Researcher: The target is a response regulator receiver domain-containing protein from Paraburkholderia, possibly just one domain of it.

Target sequence: MTMTHTMPAIRVLLVDDNADATAALGTLLELEGHEVKRAQSGPDALSIVESFTPDVALIDITMPGMDGIELAQLLRLRAQCSQTKLVALTGYTDAASRFQTDERVFDCHLTKPLSLDDLADVMRRS

Starting minibinder, 89 residues: MSEISSEELIRRAEEMIEEFIKENPEEFGDYTVKFEMSAGRLAMFELTSNDGEKIYYLAVATKDKVEVINLPPDFVPLIKELIRRLARR

A model of the two together, with the target as the first chain:
Amino acid sequence: MTMTHTMPAIRVLLVDDNADATAALGTLLELEGHEVKRAQSGPDALSIVESFTPDVALIDITMPGMDGIELAQLLRLRAQCSQTKLVALTGYTDAASRFQTDERVFDCHLTKPLSLDDLADVMRRS
Amino acid sequence: MSEISSEELIRRAEEMIEEFIKENPEEFGDYTVKFEMSAGRLAMFELTSNDGEKIYYLAVATKDKVEVINLPPDFVPLIKELIRRLARR
């Protein structure tokens, strides 16, 4: 955190079945001052949002079991998540373009590998 | 003593990773660990197999603990960028 410019702290939900991925990204976001909750599955994420209203949810859309698109649809149905910015994380830009219409539930998409600038952009309040 | 120094973080994390390699010889027996970079509460290590395969670990200092994370390949560039930015502060 710098003395000259500080992004407002926000609440972030990270959803990825890879615990190392949520730990790495969670560490980065916590160092930037955000409050982070980490979920390893869609059901975990749904349980977390019962008591935690995220400003941003970063969702890996390739999770096994409940895929990230299904989770995003379910989050849209939750009144307490009505203001939540839903961000899809994907590993392939070209492959993901085939499913863009199925991903309209997301407010934006980020392609891995992520950059600090891309993360700052999605964490910024408009 | 509220914060672990970078030197102490690196030393403790390297020991933890070396011990982990020893405890998992079927998976990691031919890997060697090398410190690569650090800044603030973060230290990154590169593990290299005899075949030249590389995997990365991130060590994170919290209060009086060291936590070690196996970095997924997709996150390695992001974390390197973070460490480089922290190093310039």

What is the site like?

Modeller: The structures and binding changes here are all computed predictions, not observations. The target offers a hydrophobic patch including Ala21, Leu25, Leu28, Leu31 and Leu116, alongside charged Asp20, Glu32, Lys112 and Asp117. The binder covers it with its second helix, three strands and a loop.

Researcher: Each round mutates the baseline, the best binder so far. How does p.Leu42His fare?

Modeller: Leu42, on the binder's second strand, rests against target Leu31. The mutation brings a large predicted loss. No reliable pose emerges, perhaps because polar histidine suits that hydrophobic neighbour poorly.

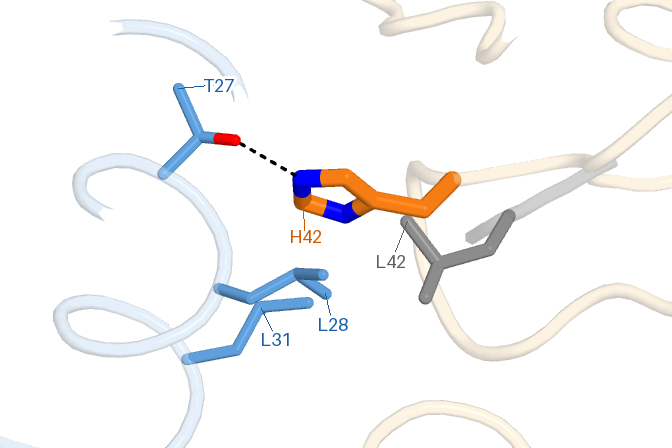
p.Leu42His near target Thr27, Leu28 and Leu31, with the old side chain gray, the new one orange and target residues blue. The close-ups each come from a single predicted structure, whose polar contacts are dashed; the text counts only contacts that most of the models share.

Researcher: And p.Phe75Leu?

Modeller: Phe75, in the binder's second helix, contacts target Ala21, Leu25 and Lys112. Leucine outperforms it in silico and enters the baseline. It keeps only Ala21, but binder Ile69 reaches target Ala24, and binder Asp74 forms a salt bridge with Lys112. Removing the ring may let these neighbours settle closer.

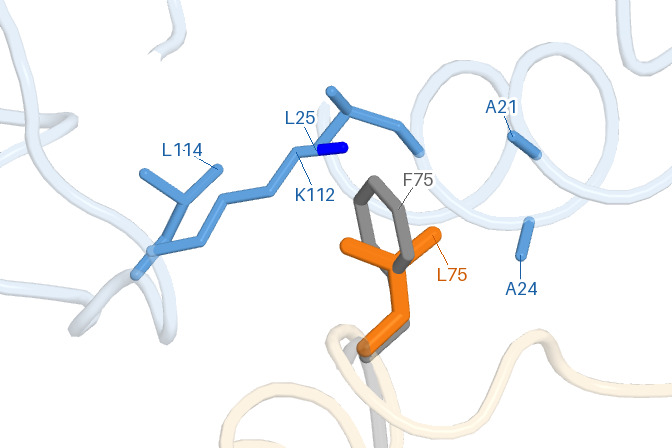
p.Phe75Leu near target Ala21, Leu25 and Lys112.

Researcher: What about p.Leu82Gln, along the same helix?

Modeller: Leu82 lies against target Leu28 and Leu116. The prediction is essentially unchanged, so leucine stays. Glutamine keeps both contacts and hydrogen-bonds to target Glu32, possibly offsetting the cost of burying an amide.

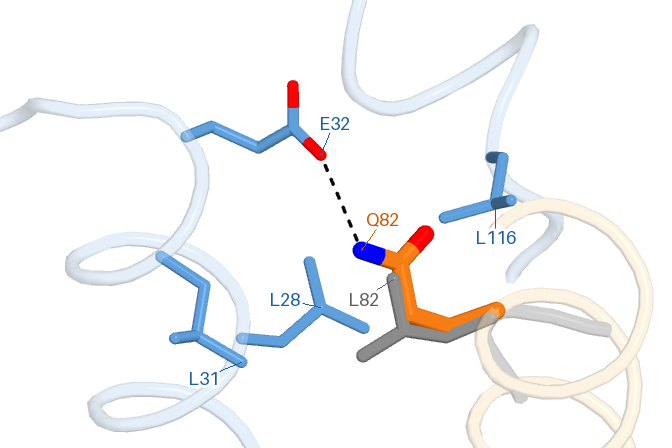
p.Leu82Gln near target Leu28, Glu32 and Leu116.

Researcher: What does p.Glu81Gln do?

Modeller: Neighbouring Glu81 touches target Leu116 and hydrogen-bonds to its backbone. The variant ties in silico and is not kept. Glutamine preserves both interactions, suggesting the charge is dispensable.

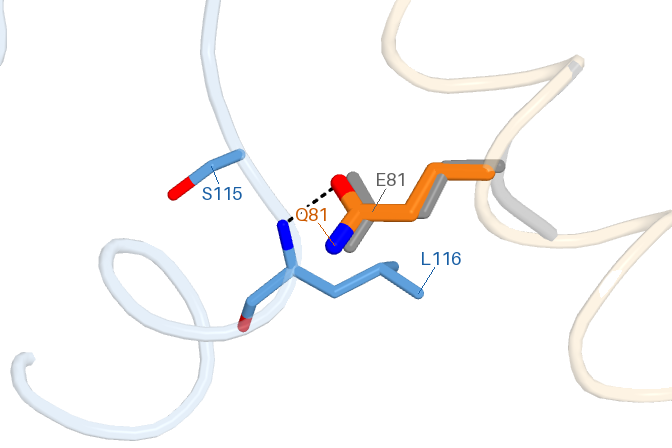
p.Glu81Gln beside target Ser115 and Leu116.

Researcher: And p.Asp51Ser?

Modeller: Asp51 sits in a binder loop without lasting target contact. Predicted binding holds level, and the baseline stands. Serine makes no lasting contact either, which probably explains it.

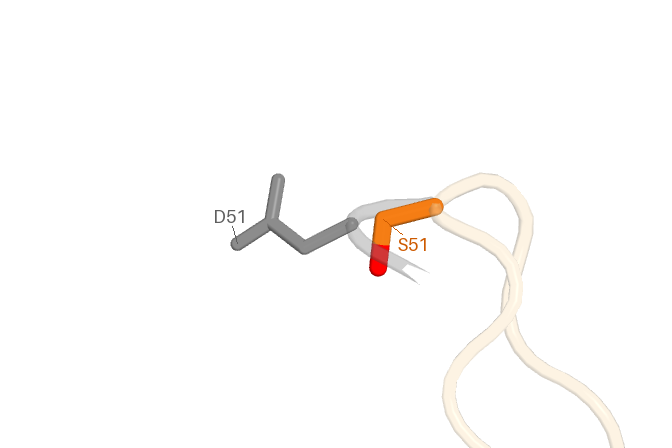
p.Asp51Ser, with no target residue near enough to draw.

Researcher: How about p.Glu81Ile?

Modeller: This replaces the glutamate bonded to target Leu116's backbone. It underperforms badly in silico. The binder has no dependable placement, suggesting that a branched, nonpolar side chain fits poorly beside that backbone.

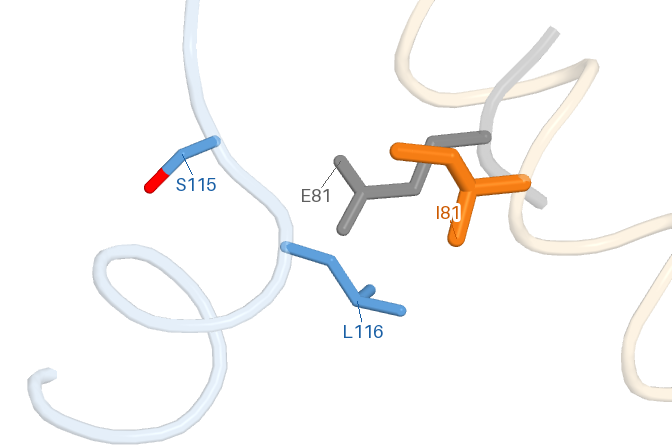
p.Glu81Ile beside target Ser115 and Leu116.

Researcher: What happens with p.Asp74Asn?

Modeller: Asp74, early in the binder's second helix, leans on target Lys112 and forms the salt bridge. The result is a predicted loss. Asparagine only grazes target Lys112 and Pro113; since its shape is similar, the missing charge is the likely cause.

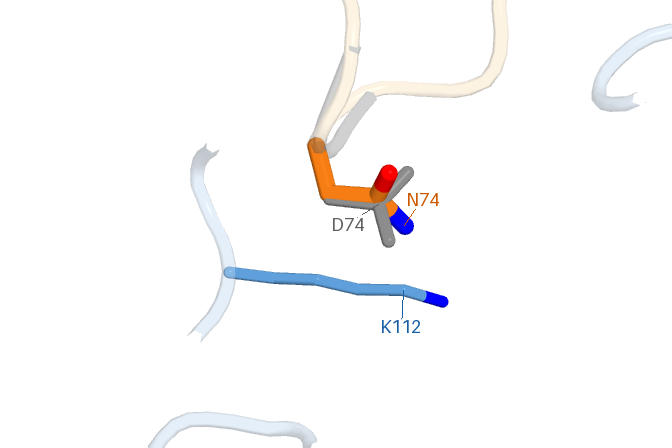
p.Asp74Asn beside target Lys112.

Researcher: And p.Asp74Leu?

Modeller: Again the starting point is aspartate paired with target Lys112. The predicted loss is large. Leucine contacts target Tyr92 and Lys112, but nonpolar packing apparently cannot replace the charge pair.

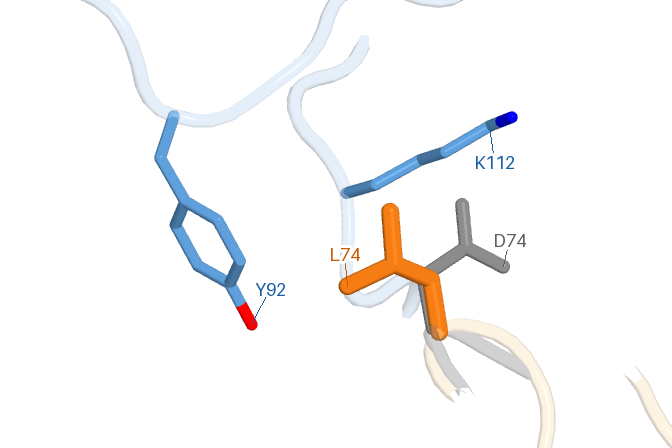
p.Asp74Leu near target Tyr92 and Lys112.

Researcher: What of p.Glu81Phe?

Modeller: Glu81 still holds target Leu116 through packing and a hydrogen bond. Phenylalanine heavily underperforms it in silico. No convincing complex results; as with isoleucine, the position seems to prefer a flexible, polar side chain.

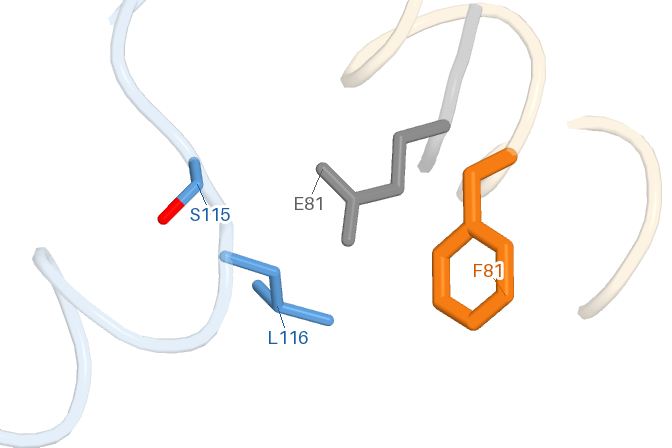
p.Glu81Phe beside target Ser115 and Leu116.

Researcher: How does p.Ile79Ala compare?

Modeller: Ile79, on the binder's second helix, just brushes target Ala24 and Leu28. It is a computed draw, so isoleucine remains. Alanine brushes only Leu28. Binder Leu58, Asn70 and Asp74 pick up target Leu28, Asp20 and Pro113 respectively, while binder Ile69 loses Asp20 and binder Leu82 loses target Leu116. These shifts may cancel.

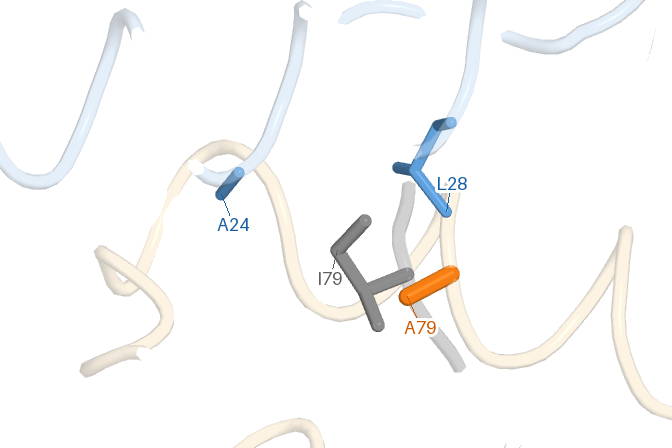
p.Ile79Ala near target Ala24 and Leu28.

Researcher: And p.Leu78Glu?

Modeller: Leu78, on the same helix, nestles among target Leu28, Leu114, Ser115, Leu116 and Leu119. A large predicted loss follows. The binding arrangement becomes uncertain, probably because burying a charge among leucines is costly.

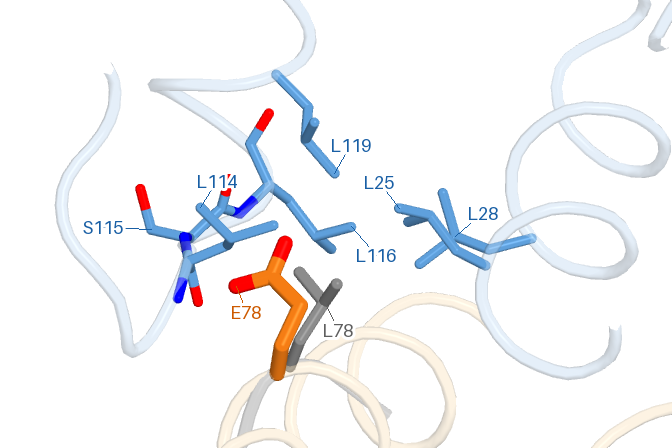
p.Leu78Glu laid onto the baseline's pose, near target Leu28, Leu114, Leu116 and Leu119.

Researcher: What about p.Asp74Asn/p.Glu81Val/p.Leu82Ile?

Modeller: Asp74 pairs with target Lys112, Glu81 bonds to target Leu116, and Leu82 touches target Leu28 and Leu116. The combination underperforms by a wide margin in silico, with no trustworthy pose. Earlier rounds cast suspicion on the first two mutations, but their shares cannot be separated.

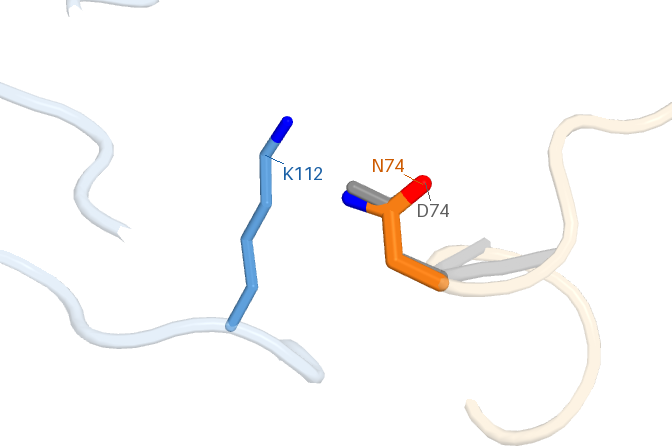
p.Asp74Asn beside target Lys112, with the variant laid onto the baseline's pose.

Researcher: And p.Ile21Met/p.Arg41Gln/p.Leu78Ile?

Modeller: In the binder, first-helix Ile21 has no stable target contact, loop residue Arg41 skims target Leu31, and Leu78 occupies the target's leucine cluster. This gives a predicted gain, and all three join the baseline. Met21 stays clear, Gln41 still skims Leu31, and Ile78 keeps leucine's contacts except target Leu119. The contacts don't explain the gain, and no single mutation can be credited.

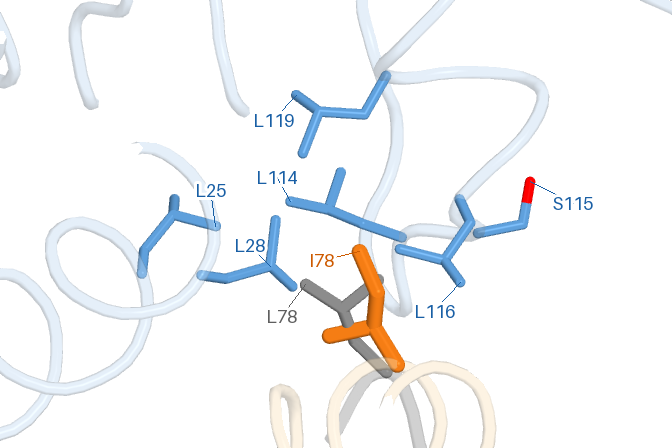
p.Leu78Ile near target Leu28, Leu114, Leu116 and Leu119.

Researcher: How does p.Leu75Val/p.Ile79Val/p.Glu81Gln do?

Modeller: In this baseline, Leu75 meets target Ala21 and Leu25, Ile79 meets target Leu28, and Glu81 bonds to target Leu116. The predicted loss is severe. Val75 and Gln81 keep their partners, but Val79 loses steady contact; binder Ile69 leaves target Asp20, while binder Ile78 gains target Leu119. Shortening two side chains together may loosen the fit, though alanine alone is tolerated at 79 and no cause is isolated.

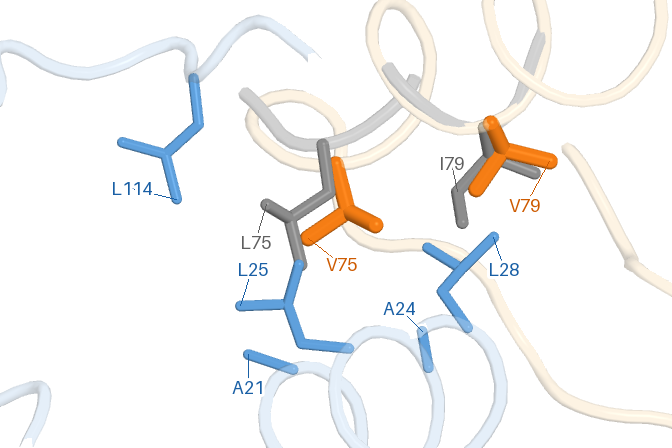
p.Leu75Val/p.Ile79Val near target Ala21, Leu25 and Leu28.

Researcher: What does p.Gln41Tyr bring?

Modeller: Gln41 only lightly touches target Leu31. Tyrosine greatly underperforms it in silico. The ring settles against Leu31 and binder Ile78 reaches target Leu119, so the contacts leave this loss unexplained.

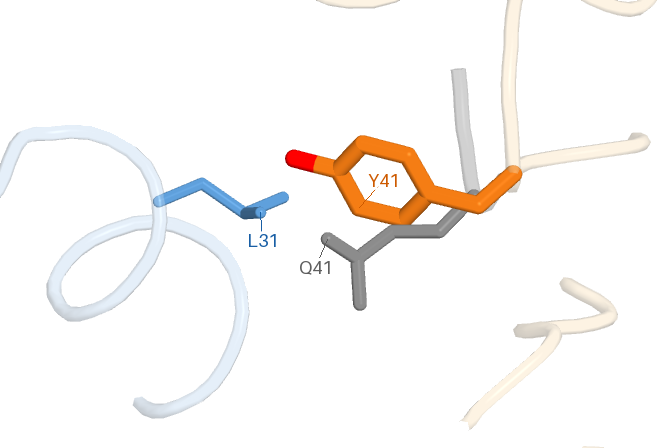
p.Gln41Tyr beside target Leu31.

Researcher: And p.Asp74Gly?

Modeller: Asp74 has its salt bridge to target Lys112. Replacing it causes a large predicted loss. Glycine scarcely reaches target Pro113 and Leu114, binder Pro77 meets Pro113, and binder Glu81 approaches the like-charged target Asp117. The lost bridge, that repulsion and a floppier helix may all contribute.

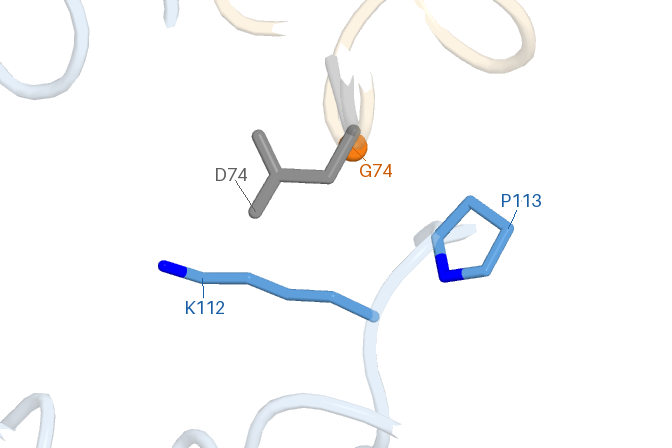
p.Asp74Gly near target Lys112 and Pro113.

Researcher: How about p.Leu82Phe?

Modeller: Leu82 contacts target Leu28 and Leu116. The variant outperforms the baseline in silico and replaces it. The ring keeps both contacts and adds target Leu31 and Glu32. Binder Glu81 loses its hydrogen bond to Leu116, but the broader packing seems to outweigh that.

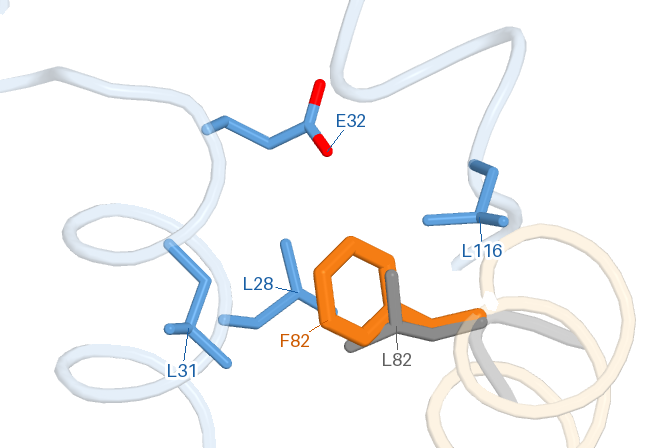
p.Leu82Phe near target Leu28, Leu31, Glu32 and Leu116.

Researcher: And p.Ile79Met/p.Phe82Leu/p.Arg85Leu?

Modeller: Ile79 now rests on target Ala24 and Leu28, and Phe82 spans the patch just described. Binder Arg85, further along the helix, touches target Leu116 and forms a salt bridge with target Asp117. The trio shows a predicted loss. Met79 keeps only Leu28, Leu82 gives up target Leu31 and Glu32, and Leu85 merely grazes Leu116, although binder Glu81 regains its hydrogen bond. Losing the ring and the bridge plausibly both matter.

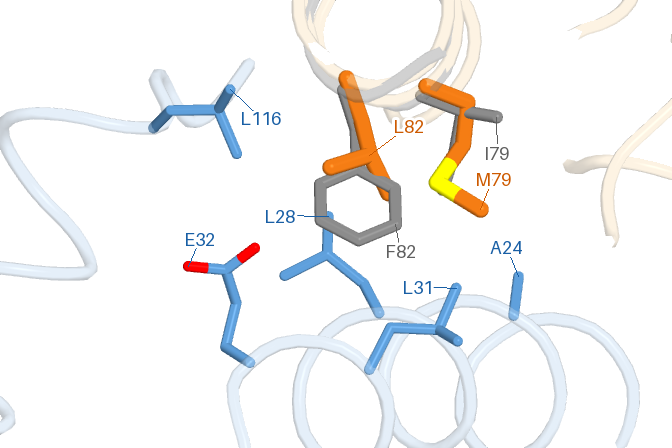
p.Ile79Met/p.Phe82Leu near target Ala24, Leu28, Leu31, Glu32 and Leu116.

Researcher: Which design is best overall?

Modeller: The one carrying p.Ile21Met/p.Arg41Gln/p.Phe75Leu/p.Leu78Ile/p.Leu82Phe. It far outperforms the start in silico, and its interface is confidently predicted.

Final sequence: MSEISSEELIRRAEEMIEEFMKENPEEFGDYTVKFEMSAGQLAMFELTSNDGEKIYYLAVATKDKVEVINLPPDLVPIIKEFIRRLARR

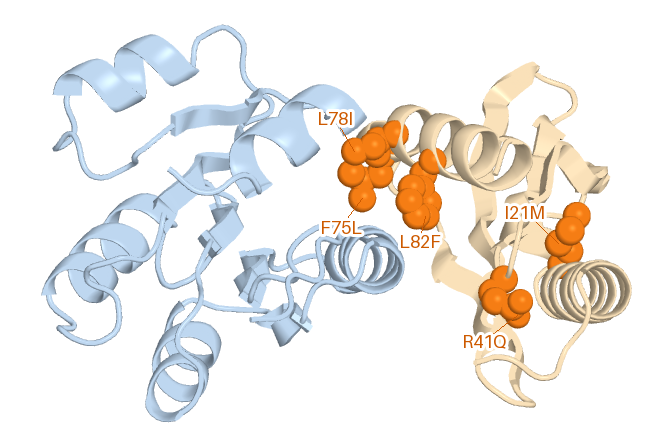
The final complex, with the target pale blue, the binder pale orange and side chains that differ from the start as orange spheres.

Researcher: What does this target want from a binder?

Modeller: The predictions favor a hydrophobic helix face with a salt bridge at each end. Binder Leu75 covers target Ala21 and Leu25, leucine or isoleucine at 78 fills the leucine cluster, and an aromatic ring at 82 spans target Leu28, Leu31, Glu32 and Leu116. Negative Asp74 pairs with target Lys112, and positive Arg85 with target Asp117, though Arg85 is never changed alone. Binder position 81 favors glutamate or glutamine, even though its hydrogen bond can be traded away.

Beside the helix, binder Leu42 covers target Leu31, while binder Val60, Ile69 and Pro72, never varied, line the target helix from Asp20 to Thr27.

The predictions disfavor histidine at binder position 42, tyrosine at 41, a neutral residue at 74, a buried negative charge at 78 and hydrophobic side chains at 81. Extra contacts alone do not guarantee a predicted gain.